The target is the ribosomal silencing factor RsfS from Clostridia.

Target sequence: MTLDPGVLAETAVRAARSKKAYDIVVLNISTSSIMADNFLICTGRSTIHVKSIAEGIIEEIEKEAGLVPRLEGWRQAKWILMDYGSLIVHVFLEEDRKFYNLERLWGDAGKLGLARNE

Starting binder sequence: MKELLENAEKKLEEILRLAPGAQMAVAAWAVLRQLRKFSKEFNELYKEAYKIVKKQVENILTAEIPEENEEVEKEAEEIIEEALKIIEELKKSL

In silico complex, binder last:
């Protein structure tokens, strides 16, 4: 890992913002004080937009850190999952984000102030 | 190690109690990915949880097919219960 996990999450947030993703949140999902694991969750307005957001994140992280993700959900693009190890990125359509509600279990504990786009 | 196991146990118990349905598999997967290097059993459970997550991500209609949602939830529940058994056994050896 050439980047600090917090810097990796910040890189992904910056890329998501540049692609106009909305409701961007970063959740701390770590189970120990010696591990830094995060979800980044954000939303696109259409499947085309979800793909564009995901492409932007992939490009920027590869540029900055040399990392490529394990990628799932690309074809349907209602939920794209990008696994970078210490960071897992979820790009959703709004309806799918509400249904899966990943924030329920880590919501307040994971807020880092980076991703509120407000 | 002991901190990790205790925190993982608490989170997995919370998942069982609070997360019926779709998020259970993803939440279990997230915890198990942090445990996988500590035993072959955790690594196998991690792989099982990931298969469920991959199915959910690829199958957008799972929420609209109740039988598939119930099956996914039951599978995730079994994975979590097995993980809790492994944690308890490891804690006895510490």
């Amino acid at each position: 890992m050439t980047l600090d996990p917090g810097v990796l999450a910040e890189t992904a947030v910056r890329a998501a913002r540049s692609k106009k993703a909305y409701d961007i949140v970063v959740l701390n999902i770590s189970t120990s004080s010696i591990m830094a694991d995060n979800f980044l969750i954000c939303t696109g307005r259409s499947t085309i937009h979800v793909k564009s957001i995901a492409e932007g994140i992939i490009e920027e992280i590869e540029k900055e850190a040399g990392l490529v993700p394990r990628l799932e959900g690309w074809r349907q693009a209602k939920w794209i999952l990008m696994d970078y190890g210490s960071l897992i990125v979820h790009v959703f359509l709004e309806e799918d984000r509400k249904f899966y509600n990943l924030e329920r279990l880590w919501g307040d504990a994971g807020k880092l102030g980076l991703a509120r786009n407000e | 190690m002991k901190e990790l196991l205790e925190n993982a146990e608490k989170k997995l118990e919370e998942i069982l109690r609070l997360a019926p349905g779709a998020q259970m598999a993803v939440a279990a997967w997230a915890v198990l990915r942090q445990l996988r290097k500590f035993s072959k059993e955790f690594n196998e459970l991690y792989k099982e949880a990931y298969k469920i997550v991959k199915k959910q991500v690829e199958n957008i209609l799972t929420a609209e097919i109740p039988e598939e949602n119930e099956e996914v939830e039951k599978e995730a529940e079994e994975i979590i219960e097995e993980a809790l058994k492994i944690i308890e056994e490891l804690k006895k050896s510490l």

The structures and binding changes described here came from computational predictions, and none was measured.

With Q56K in place, the binder was predicted to match the starting design. Q56, in the binder's third helix, had rested against the target's Y100, whereas lysine found no lasting partner. The glutamine's contact therefore seemed to contribute little, and the starting design was kept.

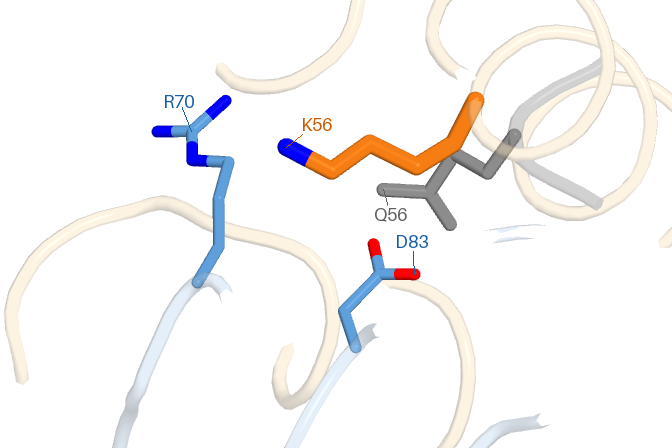
Q56K near the target's R70 and D83, with the old binder laid onto the new pose, the old side chain gray, the new one orange and target residues blue. Here and below, any dashes link polar atoms that lie close in one sampled model; the text counts only contacts that most of the models share.

The model indicated that E3S and Q23W together greatly weakened the interface. E3, in the first helix, had hydrogen-bonded to the target's S33, while Q23, in the second, had only grazed the target's Y100, N101, L102 and R104. The variant could not be placed reliably on the target. A bulky tryptophan may not have fitted there, but the loss of the glutamate could also have mattered.

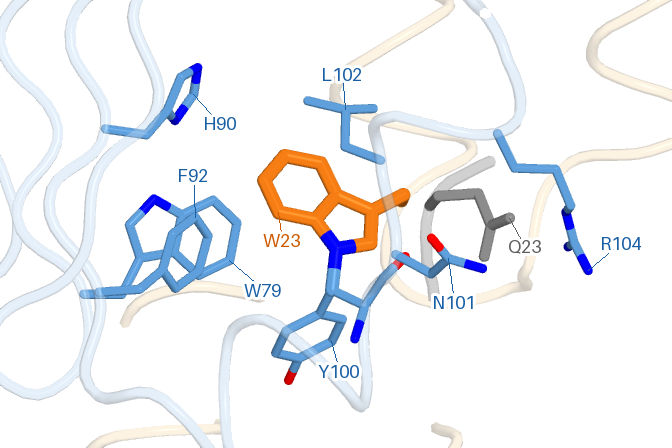
Q23W among the target's W79, H90, F92, Y100, N101, L102 and R104.

In this binder, I60P was predicted to boost binding. I60, in the loop after the third helix, had lain against the target's K78 and D96. Proline kept K78, exchanged D96 for W79 and made a backbone hydrogen bond to the target's Y100, while the binder's Q23 bonded to the backbone of Y100. Proline's ring restricts the backbone, so it may have held the loop in a shape suited to this aromatic surface. This became the best design so far.

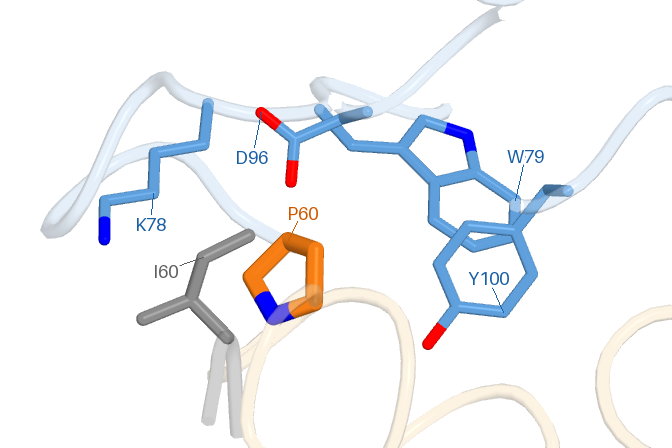
I60P with the target's K78, W79, D96 and Y100.

For A30M with E58Q, the prediction was that binding deteriorated. A30, in the second helix, had sat against the target's F39 and W106, and methionine also reached I29 and I88. In the third helix, glutamine replaced E58's like-charge encounter with the target's E72 by a hydrogen bond. Both looked helpful locally, but the binder's Q34 lost the target's D37, and P60 lost W79. Methionine may have wedged the surfaces apart, though the pair left the cause uncertain. Neither change was kept.

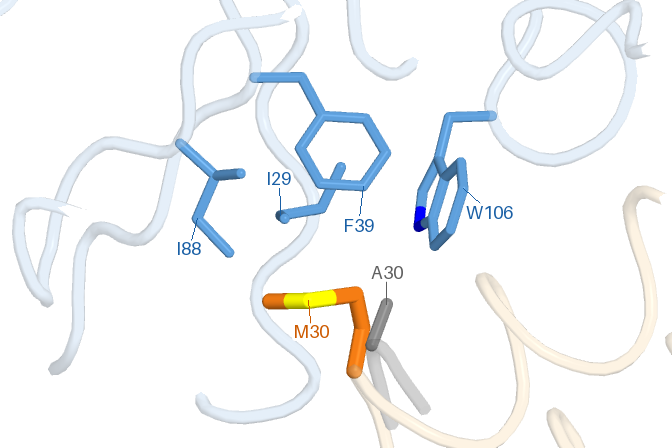
A30M against the target's I29, F39, I88 and W106.

The binder was next changed by Y46L, with no net effect on predicted binding. Y46, in the third helix, had hydrogen-bonded to the target's R70. Leucine has no hydroxyl to offer and made no persistent contact, which suggested that the bond was dispensable. The I60P design remained the best so far.

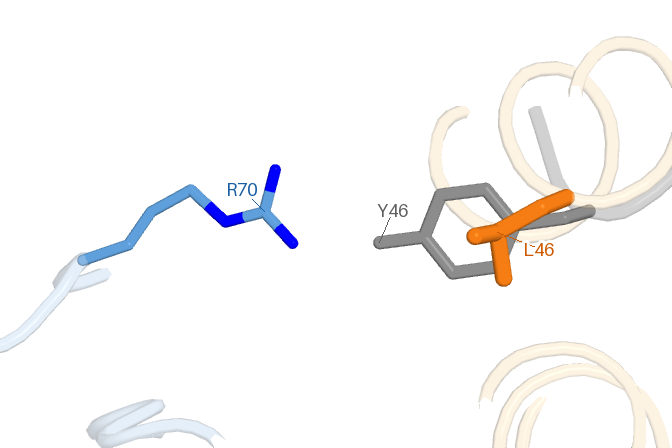
Y46L beside the target's R70.

Carrying L18Q and R33M, the binder appeared in the model to fall far short of the best design so far. Binder loop residue L18 had made a backbone hydrogen bond to the target's R104, but glutamine merely brushed Y100. R33, in the second helix, had formed salt bridges with the target's D37 and D83, bonded to the backbone of G85 and lain against I88. Methionine touched W106 instead, and the binder shifted position. Removing a positive charge from an acidic patch was a plausible cause, although L18Q could have contributed.

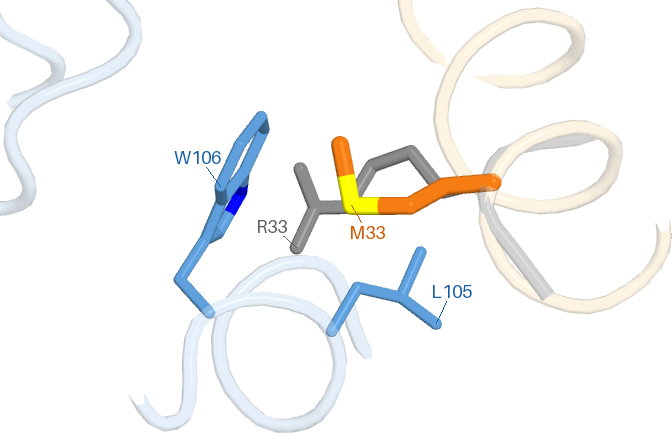
R33M with the target's L105 and W106, the old binder laid onto the new pose.

According to the model, Q56D and A63P strengthened the interface. Aspartate rested on the target's Y100 as glutamine had, and proline kept alanine's contact with the target's F99. The differences lay nearby: the backbone of the binder's E58 now bonded to the target's Q76, and that of L61 to Y100, while Q23 and P60 lost their bonds to Y100. Another proline may have stiffened the loop, or the shorter residue at 56 may have let it settle differently. Both changes joined I60P in the best design so far.

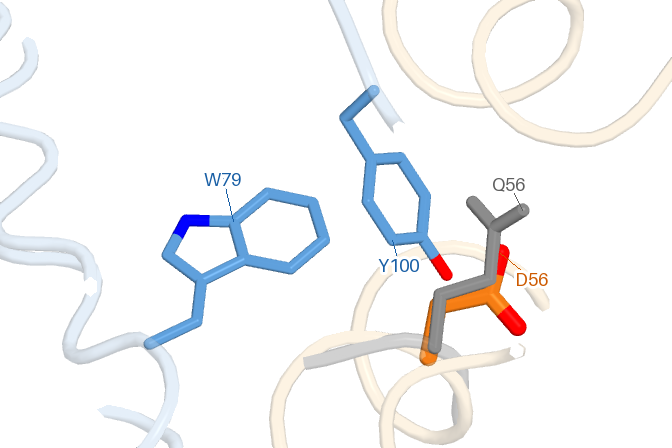
Q56D with the target's W79 and Y100.

In this binder, L4M and R33Y sharply reduced predicted binding. L4, in the first helix, had touched the target's S32 and M35, and R33 had engaged D83, G85 and I88. No dependable bound arrangement emerged for the variant. Methionine is a fairly mild replacement for leucine, so suspicion fell on the uncharged tyrosine, which could not reproduce arginine's salt bridge, but the two changes were not separated.

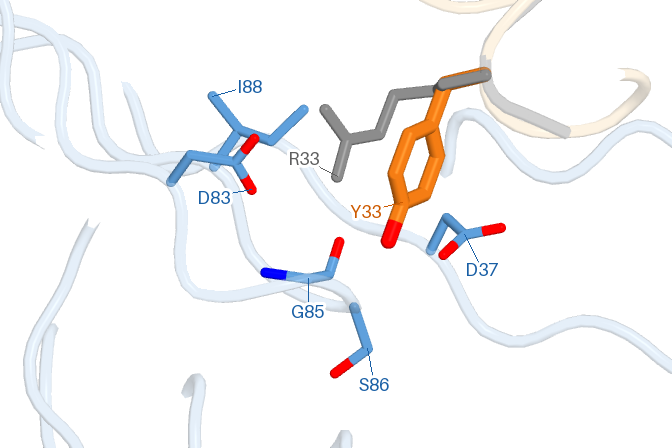
R33Y with the target's D37, D83, G85, S86 and I88, the variant laid onto the earlier design's pose.

The takeaway for Y46F with E58R was that predicted binding held steady. Y46 had by now only skimmed the target's R70, and phenylalanine had no regular partner. Arginine at 58 turned the likely repulsion from the target's E72 into a salt bridge, but the binder's Y50 lost both its hydrogen bond and its packing with E72. The new attraction may simply have displaced an existing one, and the pair was not carried forward.

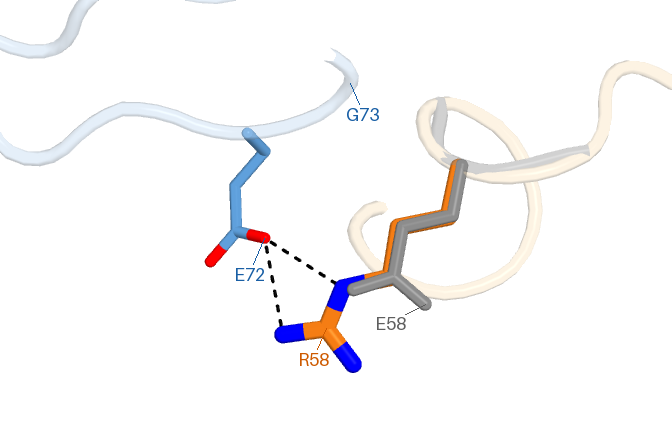
E58R with the target's E72 and G73.

The binder was changed by A22F and L61T, and a large impairment of binding was predicted. In the loop before the second helix, phenylalanine touched the target's F99 and Y100 just as A22 had. L61 had leaned on F99 and bonded through its backbone to Y100, and threonine kept neither interaction. The binder's V26 also lost the target's W79. Crowding by the new ring, release of the loop around 61, or both could have been responsible.

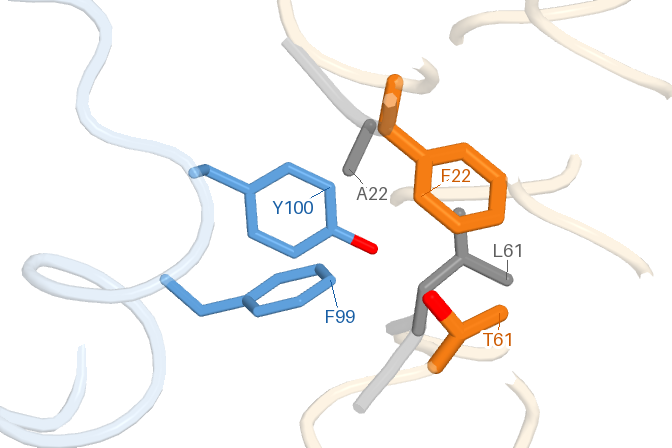
A22F and L61T with the target's F99 and Y100.

With K55A in place, the binder was expected to bind about as well as the best design so far. Neither lysine nor alanine at this third-helix position made sustained contact with the target, so trimming the side chain presumably removed nothing the interface needed. The lysine was retained.

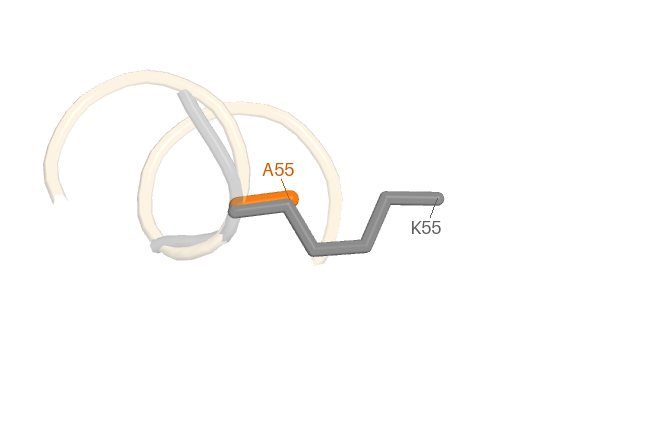
K55A, with no target residue close enough to be drawn.

The model suggested that A19G and A22E left the interface about as strong as before. Binder loop residue A19 had touched the target's L105, whereas glycine only grazed R104. Glutamate at 22 still lay against the target's F99 and Y100, so this position evidently had room for more than alanine. The binder's L61 lost its contact with F99, while V26 gained one with the target's F39. Neither change was adopted.

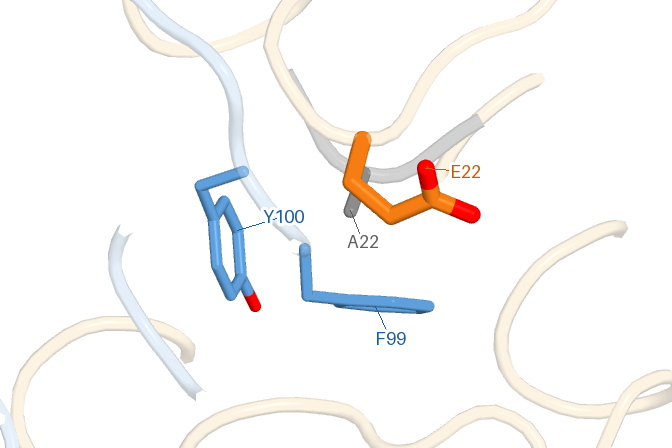
A22E against the target's F99 and Y100.

In this binder, K11R with A30G was computed to reduce binding severely. K11, in the first helix, had bonded to the backbone of the target's L105 and lain along W106. Arginine bonded to the backbone of F99 instead, and the binder shifted, with its I15 leaving L105. Glycine at 30 gave up alanine's fit against F39 and W106, only skimming L105 and W106. Glycine both removes a methyl group and tends to destabilize helices, but either change could have loosened the hold around W106.

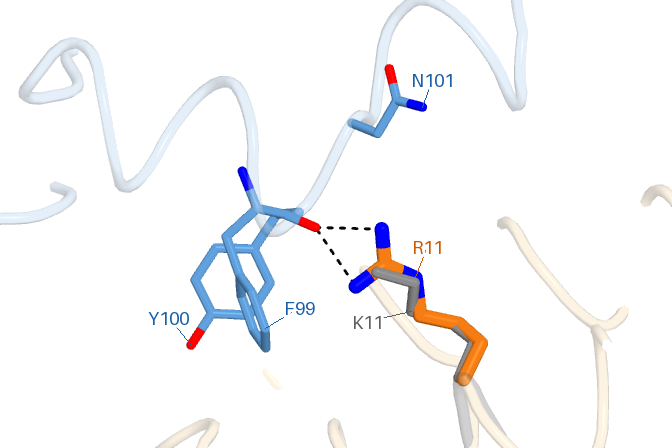
K11R with the target's F99, Y100 and N101, the old binder laid onto the new pose.

For R33T, the takeaway was a steep deterioration in predicted binding. Arginine had paired with the target's D83, bonded to the backbone of G85 and lain against I88. With threonine, the model found no convincing placement for the binder. This change came alone, so it showed that replacing R33 was enough to undo the predicted complex. Arginine's reach and positive charge probably both mattered, and methionine, tyrosine and threonine all lack that charge.

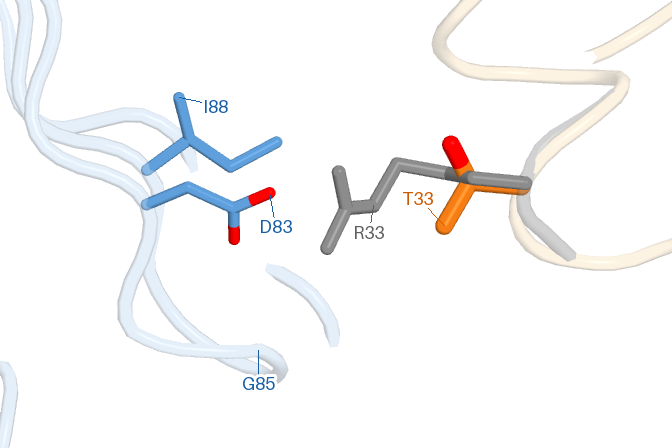
R33T with the target's D83, G85 and I88, the variant laid onto the earlier design's pose.

The binder was changed by N7Y and V57F, which was predicted to impair binding greatly. In the first helix, tyrosine still touched the target's T31 but lacked N7's hydrogen bond to its backbone. In the third, phenylalanine kept V57's contacts with the target's E72, W79 and L81 and added G73. Elsewhere, the binder's I15 lost L105 and A22 lost F99. The larger rings may have disturbed the seating of the helices, though neither could be singled out.

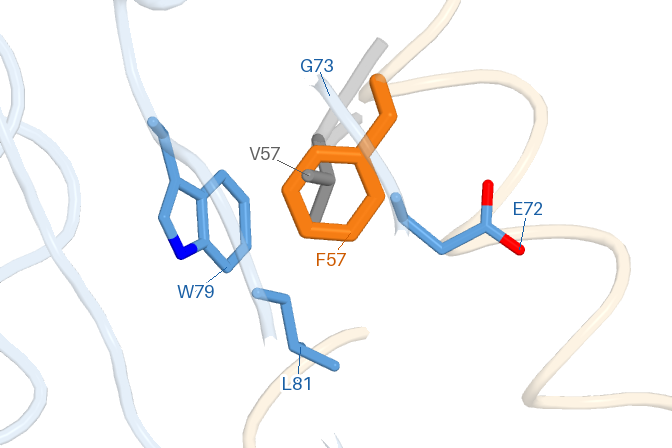
V57F with the target's E72, G73, W79 and L81.

With D56E in place, the binder was predicted to underperform the best design so far. Aspartate had rested against the target's Y100, and glutamate hydrogen-bonded to it instead. The binder's Q23 and P60 also gained contacts with Y100, but I15 lost the target's L105 and A22 lost F99. Since the charge was unchanged, the extra length probably mattered, perhaps by trading nonpolar packing for a less valuable hydrogen bond. Aspartate stayed.

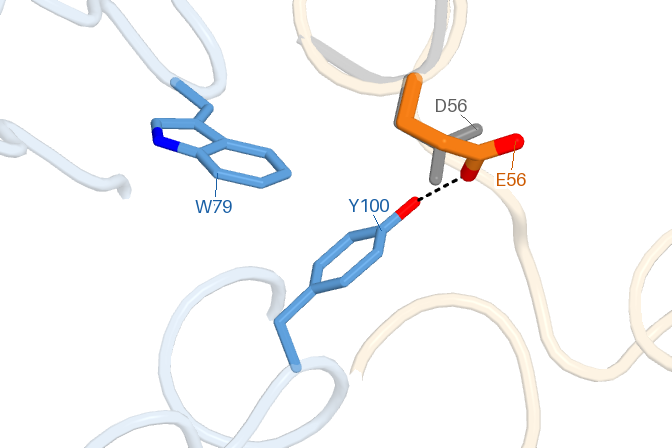
D56E with the target's W79 and Y100.

The model indicated that E14L and L61Y weakened the interface drastically. E14, in the first helix, had only brushed the target's L105, and leucine made no lasting contact. Tyrosine at 61 lost leucine's packing on the target's F99 and its backbone bond to Y100, merely grazing D96 and Y100. The binder shifted, with N7 losing its packing on T31 and K11 leaving L105 and W106. Position 61 seemed the likelier source, given its larger role, but E14L could not be cleared.

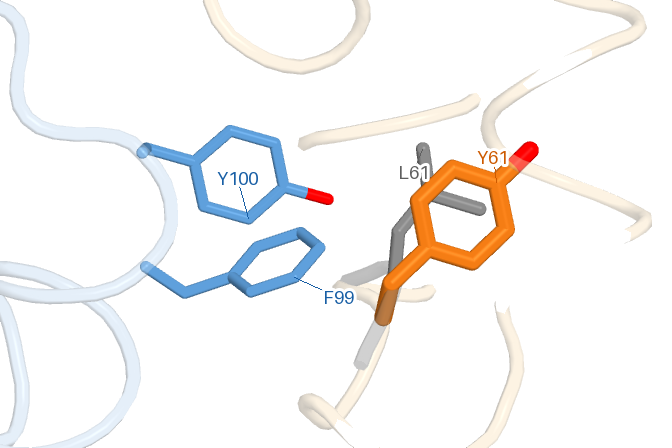
L61Y with the target's F99 and Y100.

In this binder, L4V and A22P were predicted to boost binding. L4 had touched the target's S32 and M35, while the smaller valine only skimmed T31 and S32. Proline kept A22's contacts with F99 and Y100, and the binder's V26 gained the target's F39 as L61 lost F99. That same exchange had accompanied A19G and A22E without benefit, so the contacts did not explain the gain. Proline may have steadied the loop, though valine could also have helped. Both changes were kept.

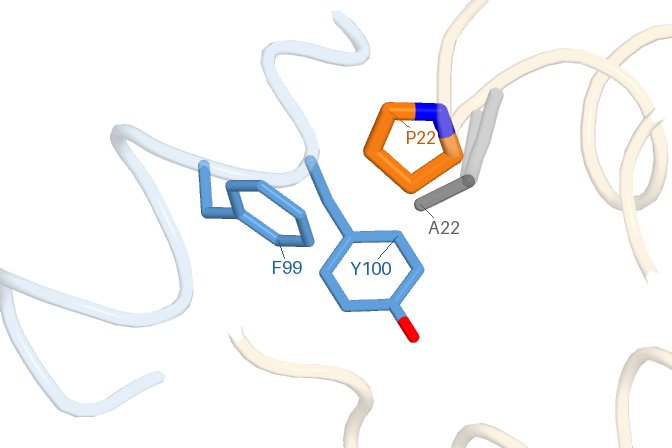
A22P against the target's F99 and Y100.

This design was the best overall. It combined L4V, A22P, Q56D, I60P and A63P, had a confidently modelled interface, and was predicted to bind far better than the starting design.

Final binder sequence: MKEVLENAEKKLEEILRLAPGPQMAVAAWAVLRQLRKFSKEFNELYKEAYKIVKKDVENPLTPEIPEENEEVEKEAEEIIEEALKIIEELKKSL

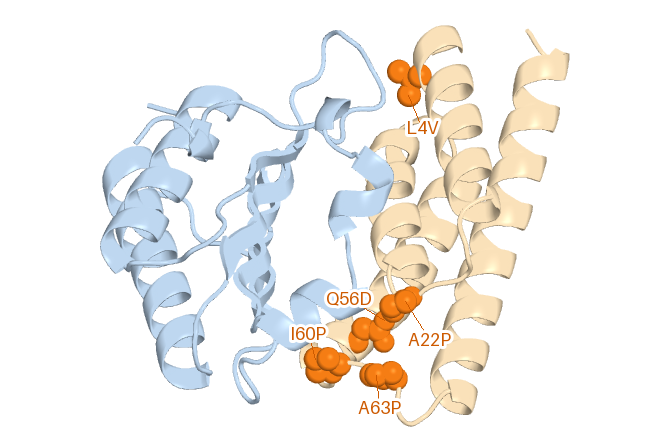
The whole final complex, with the target pale blue, the binder pale orange and the side chains that differ from the start shown as orange spheres.

Above all, the predictions favored arginine at binder position 33, reaching the target's D83 and the backbone of G85. Around it, the binder's V26, W29, A30 and V57 covered the nonpolar surface of the target's F39, W79, L81, I88, L102 and W106. Compact side chains appeared to suit 30 and 57, though the alternatives were tested only in pairs. Polar residues secured the edges, with the binder's N7 and Q34 bonding to the target's T31, K11 to the backbone of L105, and Y50 to R70 and E72.

Near the target's K78, F99 and Y100, the predictions favored loops with proline at binder positions 22, 60 and 63, of which only P60 was tested alone. Aspartate was preferred to glutamate at 56, and leucine was best left at 61, where its backbone bonded to Y100. Binder positions 46 and 55 tolerated substitution without gain. The predictions argued against replacing R33 and, more tentatively, against glycine or methionine at 30 and large aromatic rings at 7, 22, 23, 57 or 61. An added hydrogen bond or salt bridge was no guarantee of better predicted binding when existing packing was lost along the way.